A glutamate lies among the isoleucines, methionines and threonines of a helical face of 3-hydroxybutyryl-CoA dehydrogenase from Chitinophaga, placing a negative charge beside a largely nonpolar surface. This enzyme is the target for a 72-residue minibinder, in which an N-terminal loop leads into two helices. All structures and binding outcomes described here come from computation, and none is measured.

The target sequence is: MQILITGDLLRWEELRNSKDFEGHQVFTAPEPTDLSVDLVIDLSLDEHPERAAVYAAYPQVPVLACLVKITAAELQQYTAGSSIDHIYGCNLLPGFISMPTLEIAANPEALMQQLGWIYESITPTIGMVTPRVICMIINEAYFTAEEGTASREDIDISMKLGTNYPMGPFEWSRKIGIRHVYEVLQAVYLGTGNERYKVCSLLQQEYEAQK

The starting binder is: MIFDIIKFDSSDFLDYLEWILDAMLKAYKKVVEEAKGNDDKFLKAAAYILKRLIKKLKEEIKELRDDDDDDD

Computed backbone of the complex, before any changes:
Amino acid sequence: MQILITGDLLRWEELRNSKDFEGHQVFTAPEPTDLSVDLVIDLSLDEHPERAAVYAAYPQVPVLACLVKITAAELQQYTAGSSIDHIYGCNLLPGFISMPTLEIAANPEALMQQLGWIYESITPTIGMVTPRVICMIINEAYFTAEEGTASREDIDISMKLGTNYPMGPFEWSRKIGIRHVYEVLQAVYLGTGNERYKVCSLLQQEYEAQK
Amino acid sequence: MIFDIIKFDSSDFLDYLEWILDAMLKAYKKVVEEAKGNDDKFLKAAAYILKRLIKKLKEEIKELRDDDDDDD
């Protein structure tokens, strides 16, 4: 296949090192300007939902898109009623791309057979499955650190030892980026109204200090 | 383990949360048992964090089950 990688190209290095592109021709561009391709991978569509209108004009070109912070229903508002059935929401956040299984809020079986990638199909939900759970664990680690129960370093050691987790919650937060952790939690909190997703004050302070 | 999400085989978010809750309960039980008679600060911190996560997961599972009759 001819494959366009677009959006947040800072994520491209993680993607190219984590997924097999052998037998495909891969092109990169920060924005989708030439859709004479077989597949688009948009690494940041949930941060630039206006790009959905571009993709809606090319219904024959499938799109694998990072769509964690907004839902497909929210994305639909940007297309003036045009179909987006060919846009498949995925978890393509930094730090998650290196996981062996791609999380997809759809089931594009034929496309995934052509790529040869391991994937799991989920029901569409705000924050998807893995980002929602990992960010909730990180948020709880921030509450624990804020309360003074343990240092961040000790929390990471503790969680790795107690849960056989390959990475502690603060190590994971640094791989994802605090901006993404905050924005996922906030999107889930606003989308569900559930207080358990309300961002820890310490986490929010770090997010604001990096703006 | 709870971070080995590639082994879950359900697309339903409620089923995933229940699978994660079961994994956390097993981890918590193991950590508390190993911490008995042991002043290991890391085991105590892990038990504290797991207990709080288990509580939050149980609350979400309960709310999702209560909301099934209305809508998702």
């Amino acid at each position: 296949m001819q494959i366009l990688i677009t959006g947040d190209l800072l994520r491209w290095e993680e993607l190219r090192n984590s997924k097999d592109f052998e037998g495909h021709q891969v092109f990169t561009a920060p924005e989708p300007t030439d859709l004479s391709v077989d597949l688009v991978i948009d690494l940041s569509l949930d941060e630039h939902p206006e790009r959905a209108a571009v993709y809606a004009a090319y219904p024959q070109v499938p799109v694998l898109a990072c769509l964690v912070k907004i839902t497909a229903a929210e994305l639909q508002q940007y297309t003036a009623g045009s179909s987006i059935d060919h846009i498949y929401g995925c978890n393509l956040l930094p730090g998650f791309i290196s996981m062996p299984t791609l999380e997809i809020a759809a089931n594009p079986e034929a496309l995934m057979q052509q790529l040869g990638w391991i994937y799991e199909s989920i029901t569409p939900t705000i924050g998807m499955v893995t980002p929602r759970v990992i960010c909730m664990i990180i948020n709880e680690a921030y509450f624990t650190a804020e309360e003074g129960t343990a240092s961040r370093e000790d929390i990471d050691i503790s969680m790795k030892l107690g849960t056989n987790y390959p990475m502690g919650p603060f190590e994971w937060s640094r791989k994802i980026g605090i901006r993404h952790v905050y924005e996922v939690l906030q999107a889930v909190y606003l989308g569900t109204g559930n207080e358990r997703y309300k961002v820890c004050s310490l986490l929010q302070q770090e997010y604001e200090a990096q703006k | 383990m709870i971070f080995d999400i590639i082994k879950f085989d359900s697309s339903d978010f409620l089923d995933y949360l229940e699978w994660i809750l079961d994994a956390m309960l097993k981890a918590y039980k193991k950590v508390v048992e190993e911490a008995k008679g042991n002043d290991d600060k890391f085991l105590k911190a892990a038990a504290y964090i797991l207990k709080r996560l288990i509580k939050k997961l149980k609350e979400e599972i309960k709310e999702l089950r209560d909301d099934d009759d209305d809508d998702d």

The glutamate, Glu140, meets the binder's second helix, which runs from target Asp154 at one end of the site to Arg132 and Arg196 at the other. The first helix covers target Val129, Val133 and Ile137. Each mutant is made from, and compared with, the best design so far.

The first mutant changes lysine 56 to arginine, glutamate 60 to arginine and glutamate 63 to alanine, and ranks lower. On the original second helix, Lys56 pairs with target Glu140, Glu60 with Arg132, and Glu63 with Arg196. The mutant cannot be placed reliably. Removing acids and adding positive charge beside the target's arginines is a likely cause, although the changes cannot be separated.

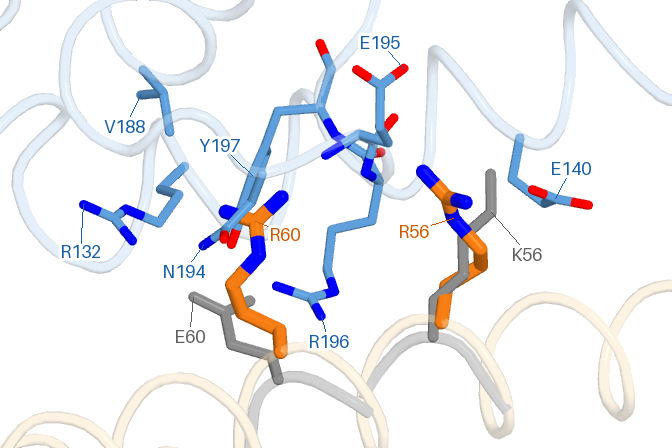
Lysine 56 to arginine and glutamate 60 to arginine near target Arg132, Glu140 and Arg196, with old side chains gray, new ones orange and target residues blue. The close-ups each come from a single predicted structure, whose polar contacts are dashed; some don't hold up in repeat predictions, and the text doesn't count them.

Changing serine 10 to alanine leaves the ranking about level. This loop serine only grazes target Glu120, and alanine makes no lasting contact, so the hydroxyl appears to contribute little. Serine stays.

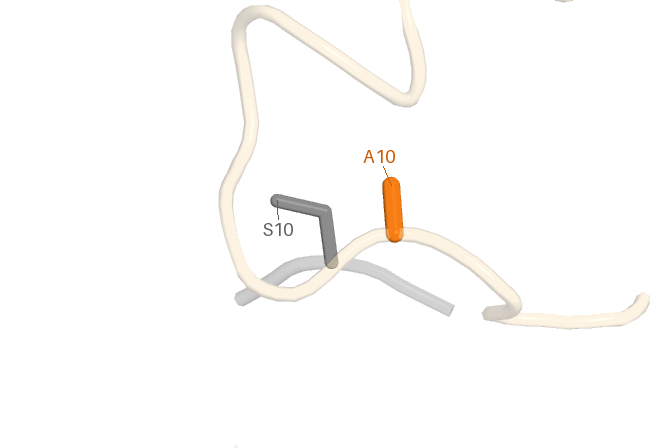
Serine 10 to alanine, with no target residue close enough to show.

With leucine 53 changed to histidine, the design is a poorer predicted binder. Leu53, midway along the second helix, rests against target Ile137 and Glu140, whereas the mutant has no dependable bound arrangement. A polar ring probably fits this sheltered position less well than an aliphatic side chain.

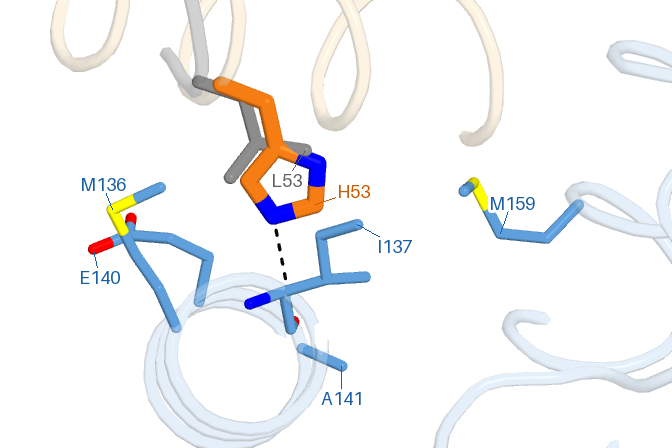
Leucine 53 to histidine among target Met136, Ile137, Glu140 and Met159.

Serine 11 to glutamine makes little difference to the prediction. The loop serine has no stable partner, while glutamine forms a backbone hydrogen bond with target Thr123. Binder Ile6 and Ile20 also reach target Thr130 and Val133, respectively. Added contacts evidently need not raise the ranking, and the change is not kept.

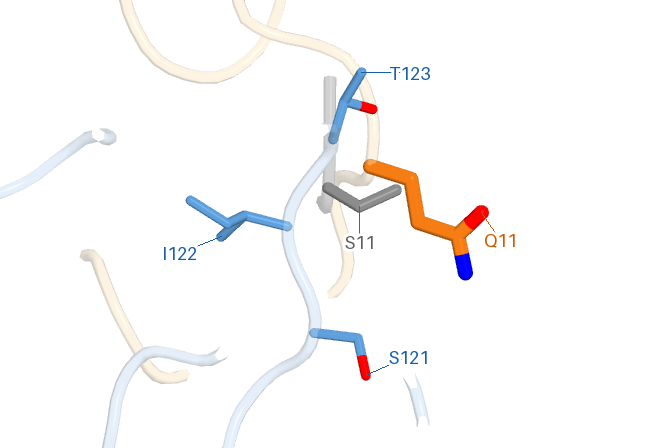
Serine 11 to glutamine beside target Ser121, Ile122 and Thr123.

Combining isoleucine 5 to valine with lysine 56 to glycine puts the mutant behind in the prediction. Beforehand, Ile5 in the loop touches target Met99, and Lys56 lies against Arg196 while forming a salt bridge with Glu140. Afterward, the placement is uncertain. Glycine removes the charge and tends to destabilize helices, but the shorter loop side chain may also contribute.

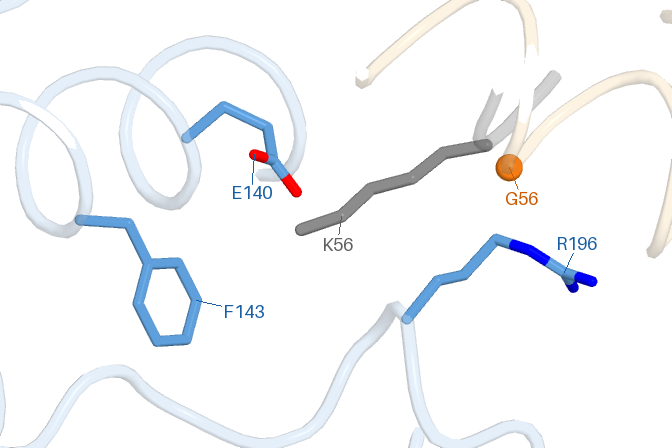
Lysine 56 to glycine near target Glu140, Phe143 and Arg196.

A mutant carrying leucine 53 to lysine and glutamate 60 to tyrosine ranks lower. It replaces both the leucine against target Ile137 and the acid that engages Arg132 and Tyr197, and yields no trustworthy complex. Lysine might seem a natural partner for target Glu140, but burying its charge could be costly, as could losing the acid at 60.

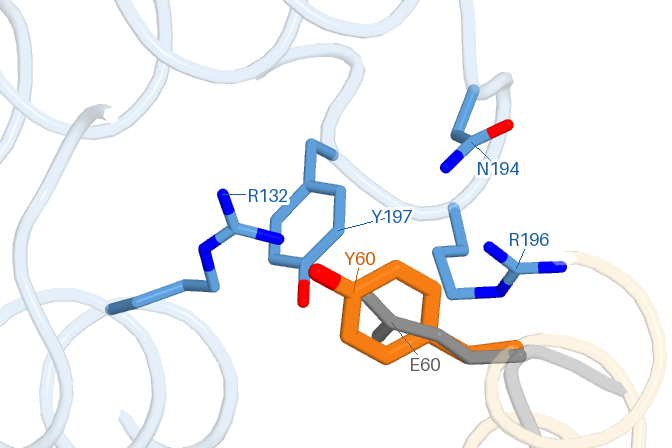
Glutamate 60 to tyrosine near target Arg132, Arg196 and Tyr197.

Alanine 27 to asparagine comes out ahead in the prediction and is carried forward. On the first helix, alanine brushes target Gly162, and asparagine extends this light contact to Thr163. Elsewhere, binder Ile2 settles against target Ile134, and binder Phe3 against Met99 and Pro166. The local contacts hardly explain the gain, which may be indirect.

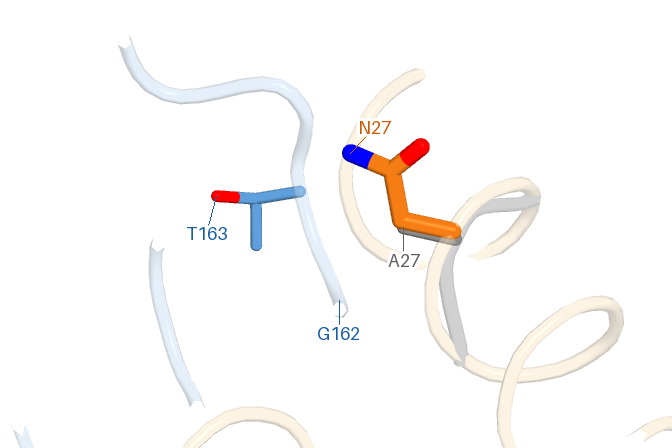
Alanine 27 to asparagine beside target Gly162 and Thr163.

Changing aspartate 9 to threonine and alanine 35 to leucine gives a better predicted binder, and both changes are retained. Asp9 in the loop skims target Glu120, while Thr9 has no regular contact, nor does either residue at 35 on the first helix. Binder Phe8 gains packing against Glu120, and Ile2 leaves target Ile134. Relief of repulsion between the acids is plausible, but neither change is tested alone.

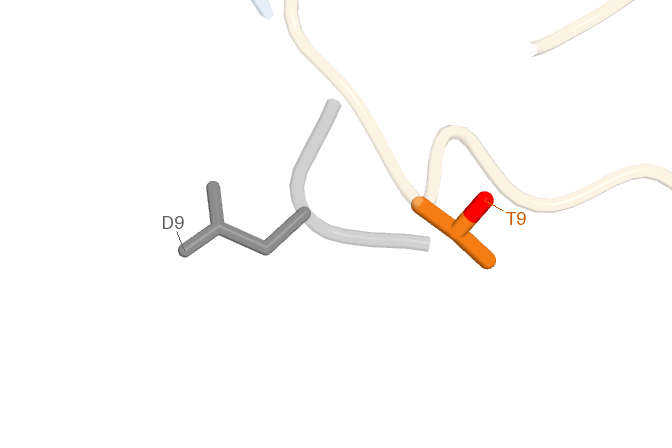
Aspartate 9 to threonine, with no target residue near enough to be drawn.

The combination of phenylalanine 3 to histidine, leucine 17 to alanine and arginine 52 to lysine ranks far lower. In the best design so far, Phe3 lightly touches target Met99 and Met167, and Leu17 on the first helix just reaches Val133. Arg52, on the second helix, forms salt bridges with target Glu140 and Glu147. The mutant's position is unresolved. Lysine may span these acids less well than arginine's broad guanidinium group, and the other changes sacrifice hydrophobic surface.

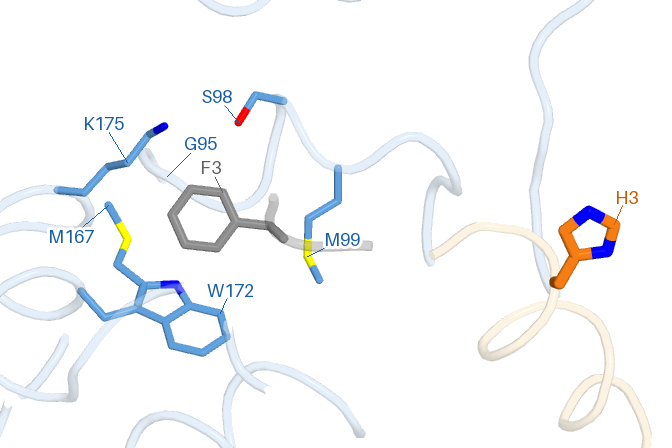
Phenylalanine 3 to histidine near target Met99, Met167 and Trp172.

With aspartate 4 changed to asparagine, phenylalanine 42 to tyrosine and alanine 45 to isoleucine, the mutant ranks far higher and becomes the best design so far. Early in the second helix, Tyr42 preserves phenylalanine's contacts with target Asp154 and Ile157 and its backbone hydrogen bond with Ser158, while adding packing against Ser158 and Leu161. Where Ala45 scarcely reaches target Ala150 and Ser158, Ile45 fits against both and against Ile155. Asn4 gives up the loop aspartate's contact with target Pro100, and binder Lys56 loses packing against Glu140. Fuller occupation of the patch around target Ile155 is the likeliest explanation, though the credit belongs to the changes jointly.

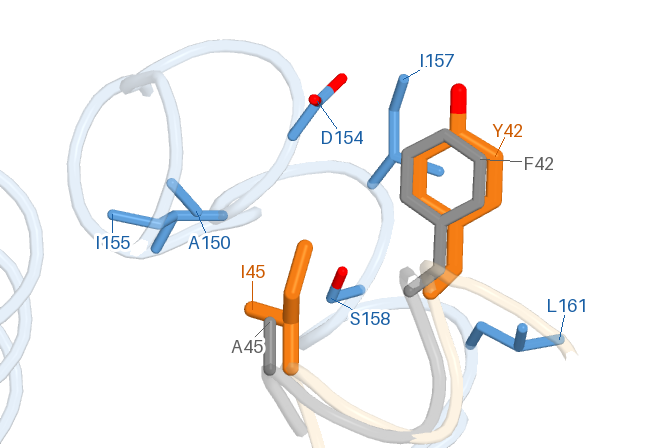
Phenylalanine 42 to tyrosine and alanine 45 to isoleucine beside target Ala150, Asp154, Ile155, Ser158 and Leu161.

Glutamate 63 to aspartate ranks about the same and is not adopted. Either acid forms a salt bridge with target Arg196, suggesting that this end of the helix tolerates a shorter side chain of the same charge.

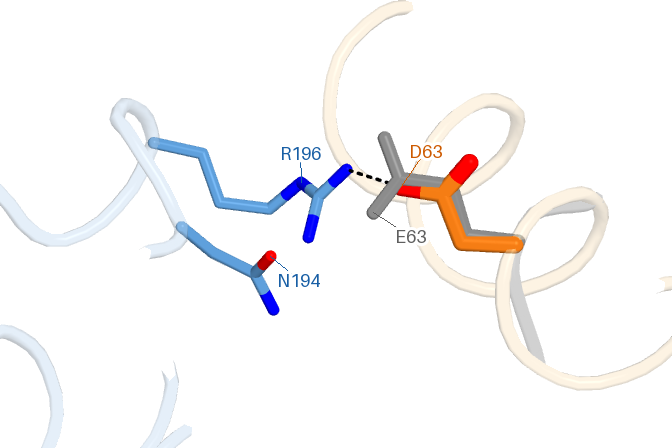
Glutamate 63 to aspartate near target Asn194 and Arg196.

Changing isoleucine 6 to phenylalanine leaves the prediction essentially unmoved. Ile6 has no persistent contact, whereas the ring reaches target Met99 and Trp172. However, binder Phe3 loses target Ile134 and Trp172, and Ser11 loses Ile122. The loop seems to exchange one set of contacts for another, and isoleucine remains.

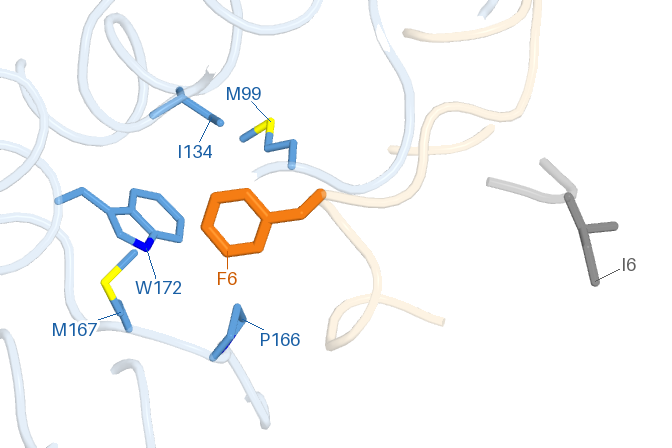
Isoleucine 6 to phenylalanine near target Met99, Ile134 and Trp172.

Together, serine 10 to leucine, isoleucine 45 to leucine and arginine 52 to asparagine produce a far poorer predicted binder. Leu10 loses serine's faint contact with target Ser121. Leu45 keeps isoleucine's partners and adds target Asp154, with some reshuffling around Ser158 and Gly162. Asn52 still touches target Glu140 and hydrogen bonds to it, but the salt bridges with Glu140 and Glu147 disappear. That lost charge is the leading suspect, although it is not isolated here.

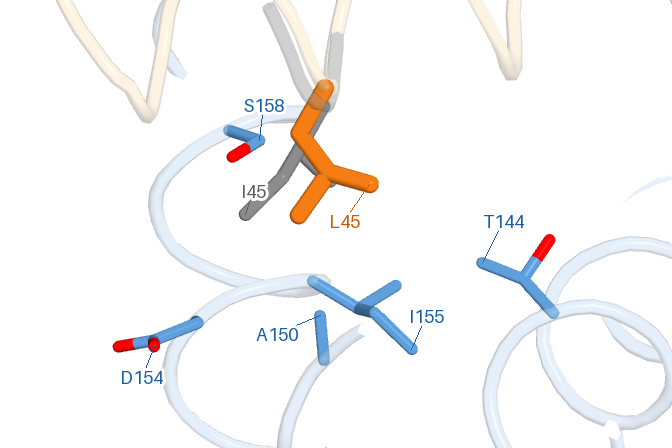
Isoleucine 45 to leucine among target Ala150, Asp154, Ile155 and Ser158.

Glutamate 60 to leucine comes out far behind in the prediction. Glu60 forms a salt bridge with target Arg132, hydrogen bonds to Tyr197, and lies against both Tyr197 and Arg196. Leucine makes only glancing contacts there, and the binder's loop also loses packing against target Ile134 and Ile122. This single change ties the loss to position 60, probably because a hydrocarbon cannot replace a carboxylate among positive charges and hydrogen-bond donors.

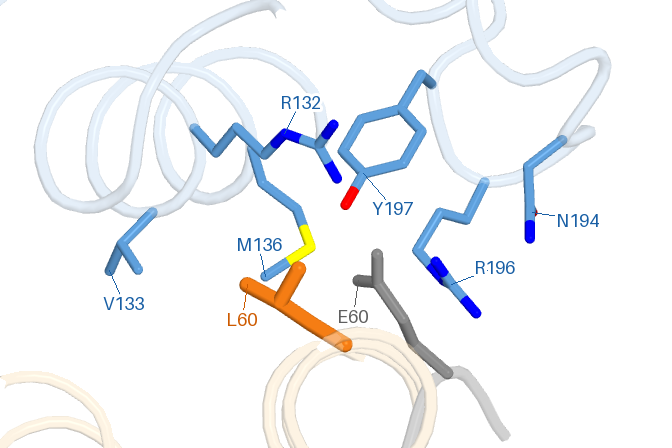
Glutamate 60 to leucine near target Arg132, Met136, Arg196 and Tyr197.

Pairing tyrosine 48 to glutamine with arginine 52 to histidine lowers the ranking. On the second helix, Gln48 preserves tyrosine's hydrogen bond to target Glu147 but loses its packing against Thr144 and Thr149. His52 touches and hydrogen bonds to target Glu140 without arginine's salt bridges. Binder Phe3 also loses target Ile134, Tyr165 and Trp172. Hydrogen bonds alone appear insufficient to replace the ring and the charge together.

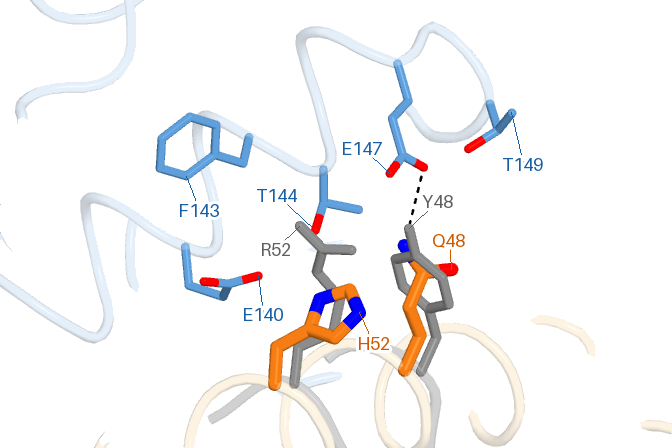
Tyrosine 48 to glutamine and arginine 52 to histidine beside target Glu140, Thr144, Glu147 and Thr149.

Asparagine 38 to glycine, combined with glutamate 63 to aspartate, comes out roughly even, and neither change is kept. Position 38, in the loop between the helices, has no settled target contact in either form, and Asp63 again pairs with target Arg196. Binder Leu53 gains target Met136 while Ser11 loses Ile122, with little apparent net effect.

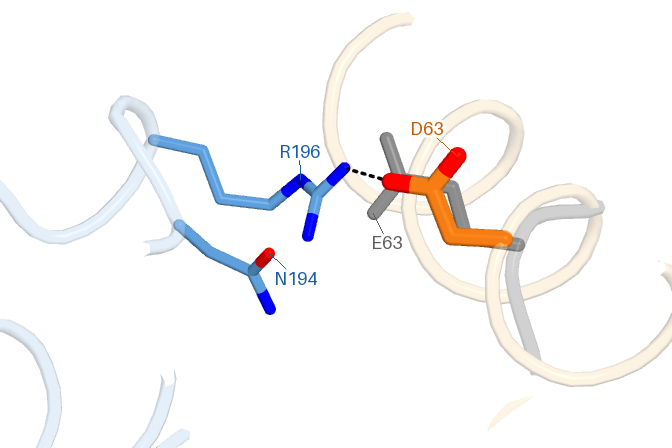
Glutamate 63 to aspartate alongside target Asn194 and Arg196.

The best design overall is the tenth mutant, which ranks far higher than the start and has a confidently predicted interface. It carries aspartate 4 to asparagine, aspartate 9 to threonine, alanine 27 to asparagine, alanine 35 to leucine, phenylalanine 42 to tyrosine and alanine 45 to isoleucine.

Its sequence is: MIFNIIKFTSSDFLDYLEWILDAMLKNYKKVVEELKGNDDKYLKIAAYILKRLIKKLKEEIKELRDDDDDDD

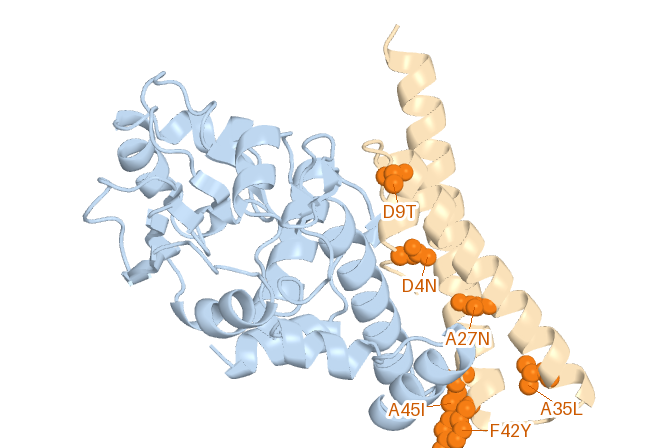
The final complex, with the target pale blue, the binder pale orange and side chains that differ from the start as orange spheres.

The predictions favor a binder whose second helix carries the interface and matches the target's chemistry along its length. At one end, they favor tyrosine at 42 together with a bulky aliphatic residue at 45, covering the patch around target Ile155 and Ser158. In the middle, the preferred set is tyrosine at 48 over target Thr144, arginine at 52 between Glu140 and Glu147, leucine at 53 against Ile137, and lysine at 56 beside Glu140. At the other end, they favor glutamate at 60 for target Arg132 and Tyr197, and accept either acid at 63 for Arg196. Single changes support Leu53, Glu60 and, on the first helix, Asn27, while the other preferences rest on combined changes. Binder loop positions 6, 10 and 11 tolerate the single changes tried. The predictions argue against placing a polar residue at 53, removing the acid at 60, or giving up the arginine and lysine that face target Glu140.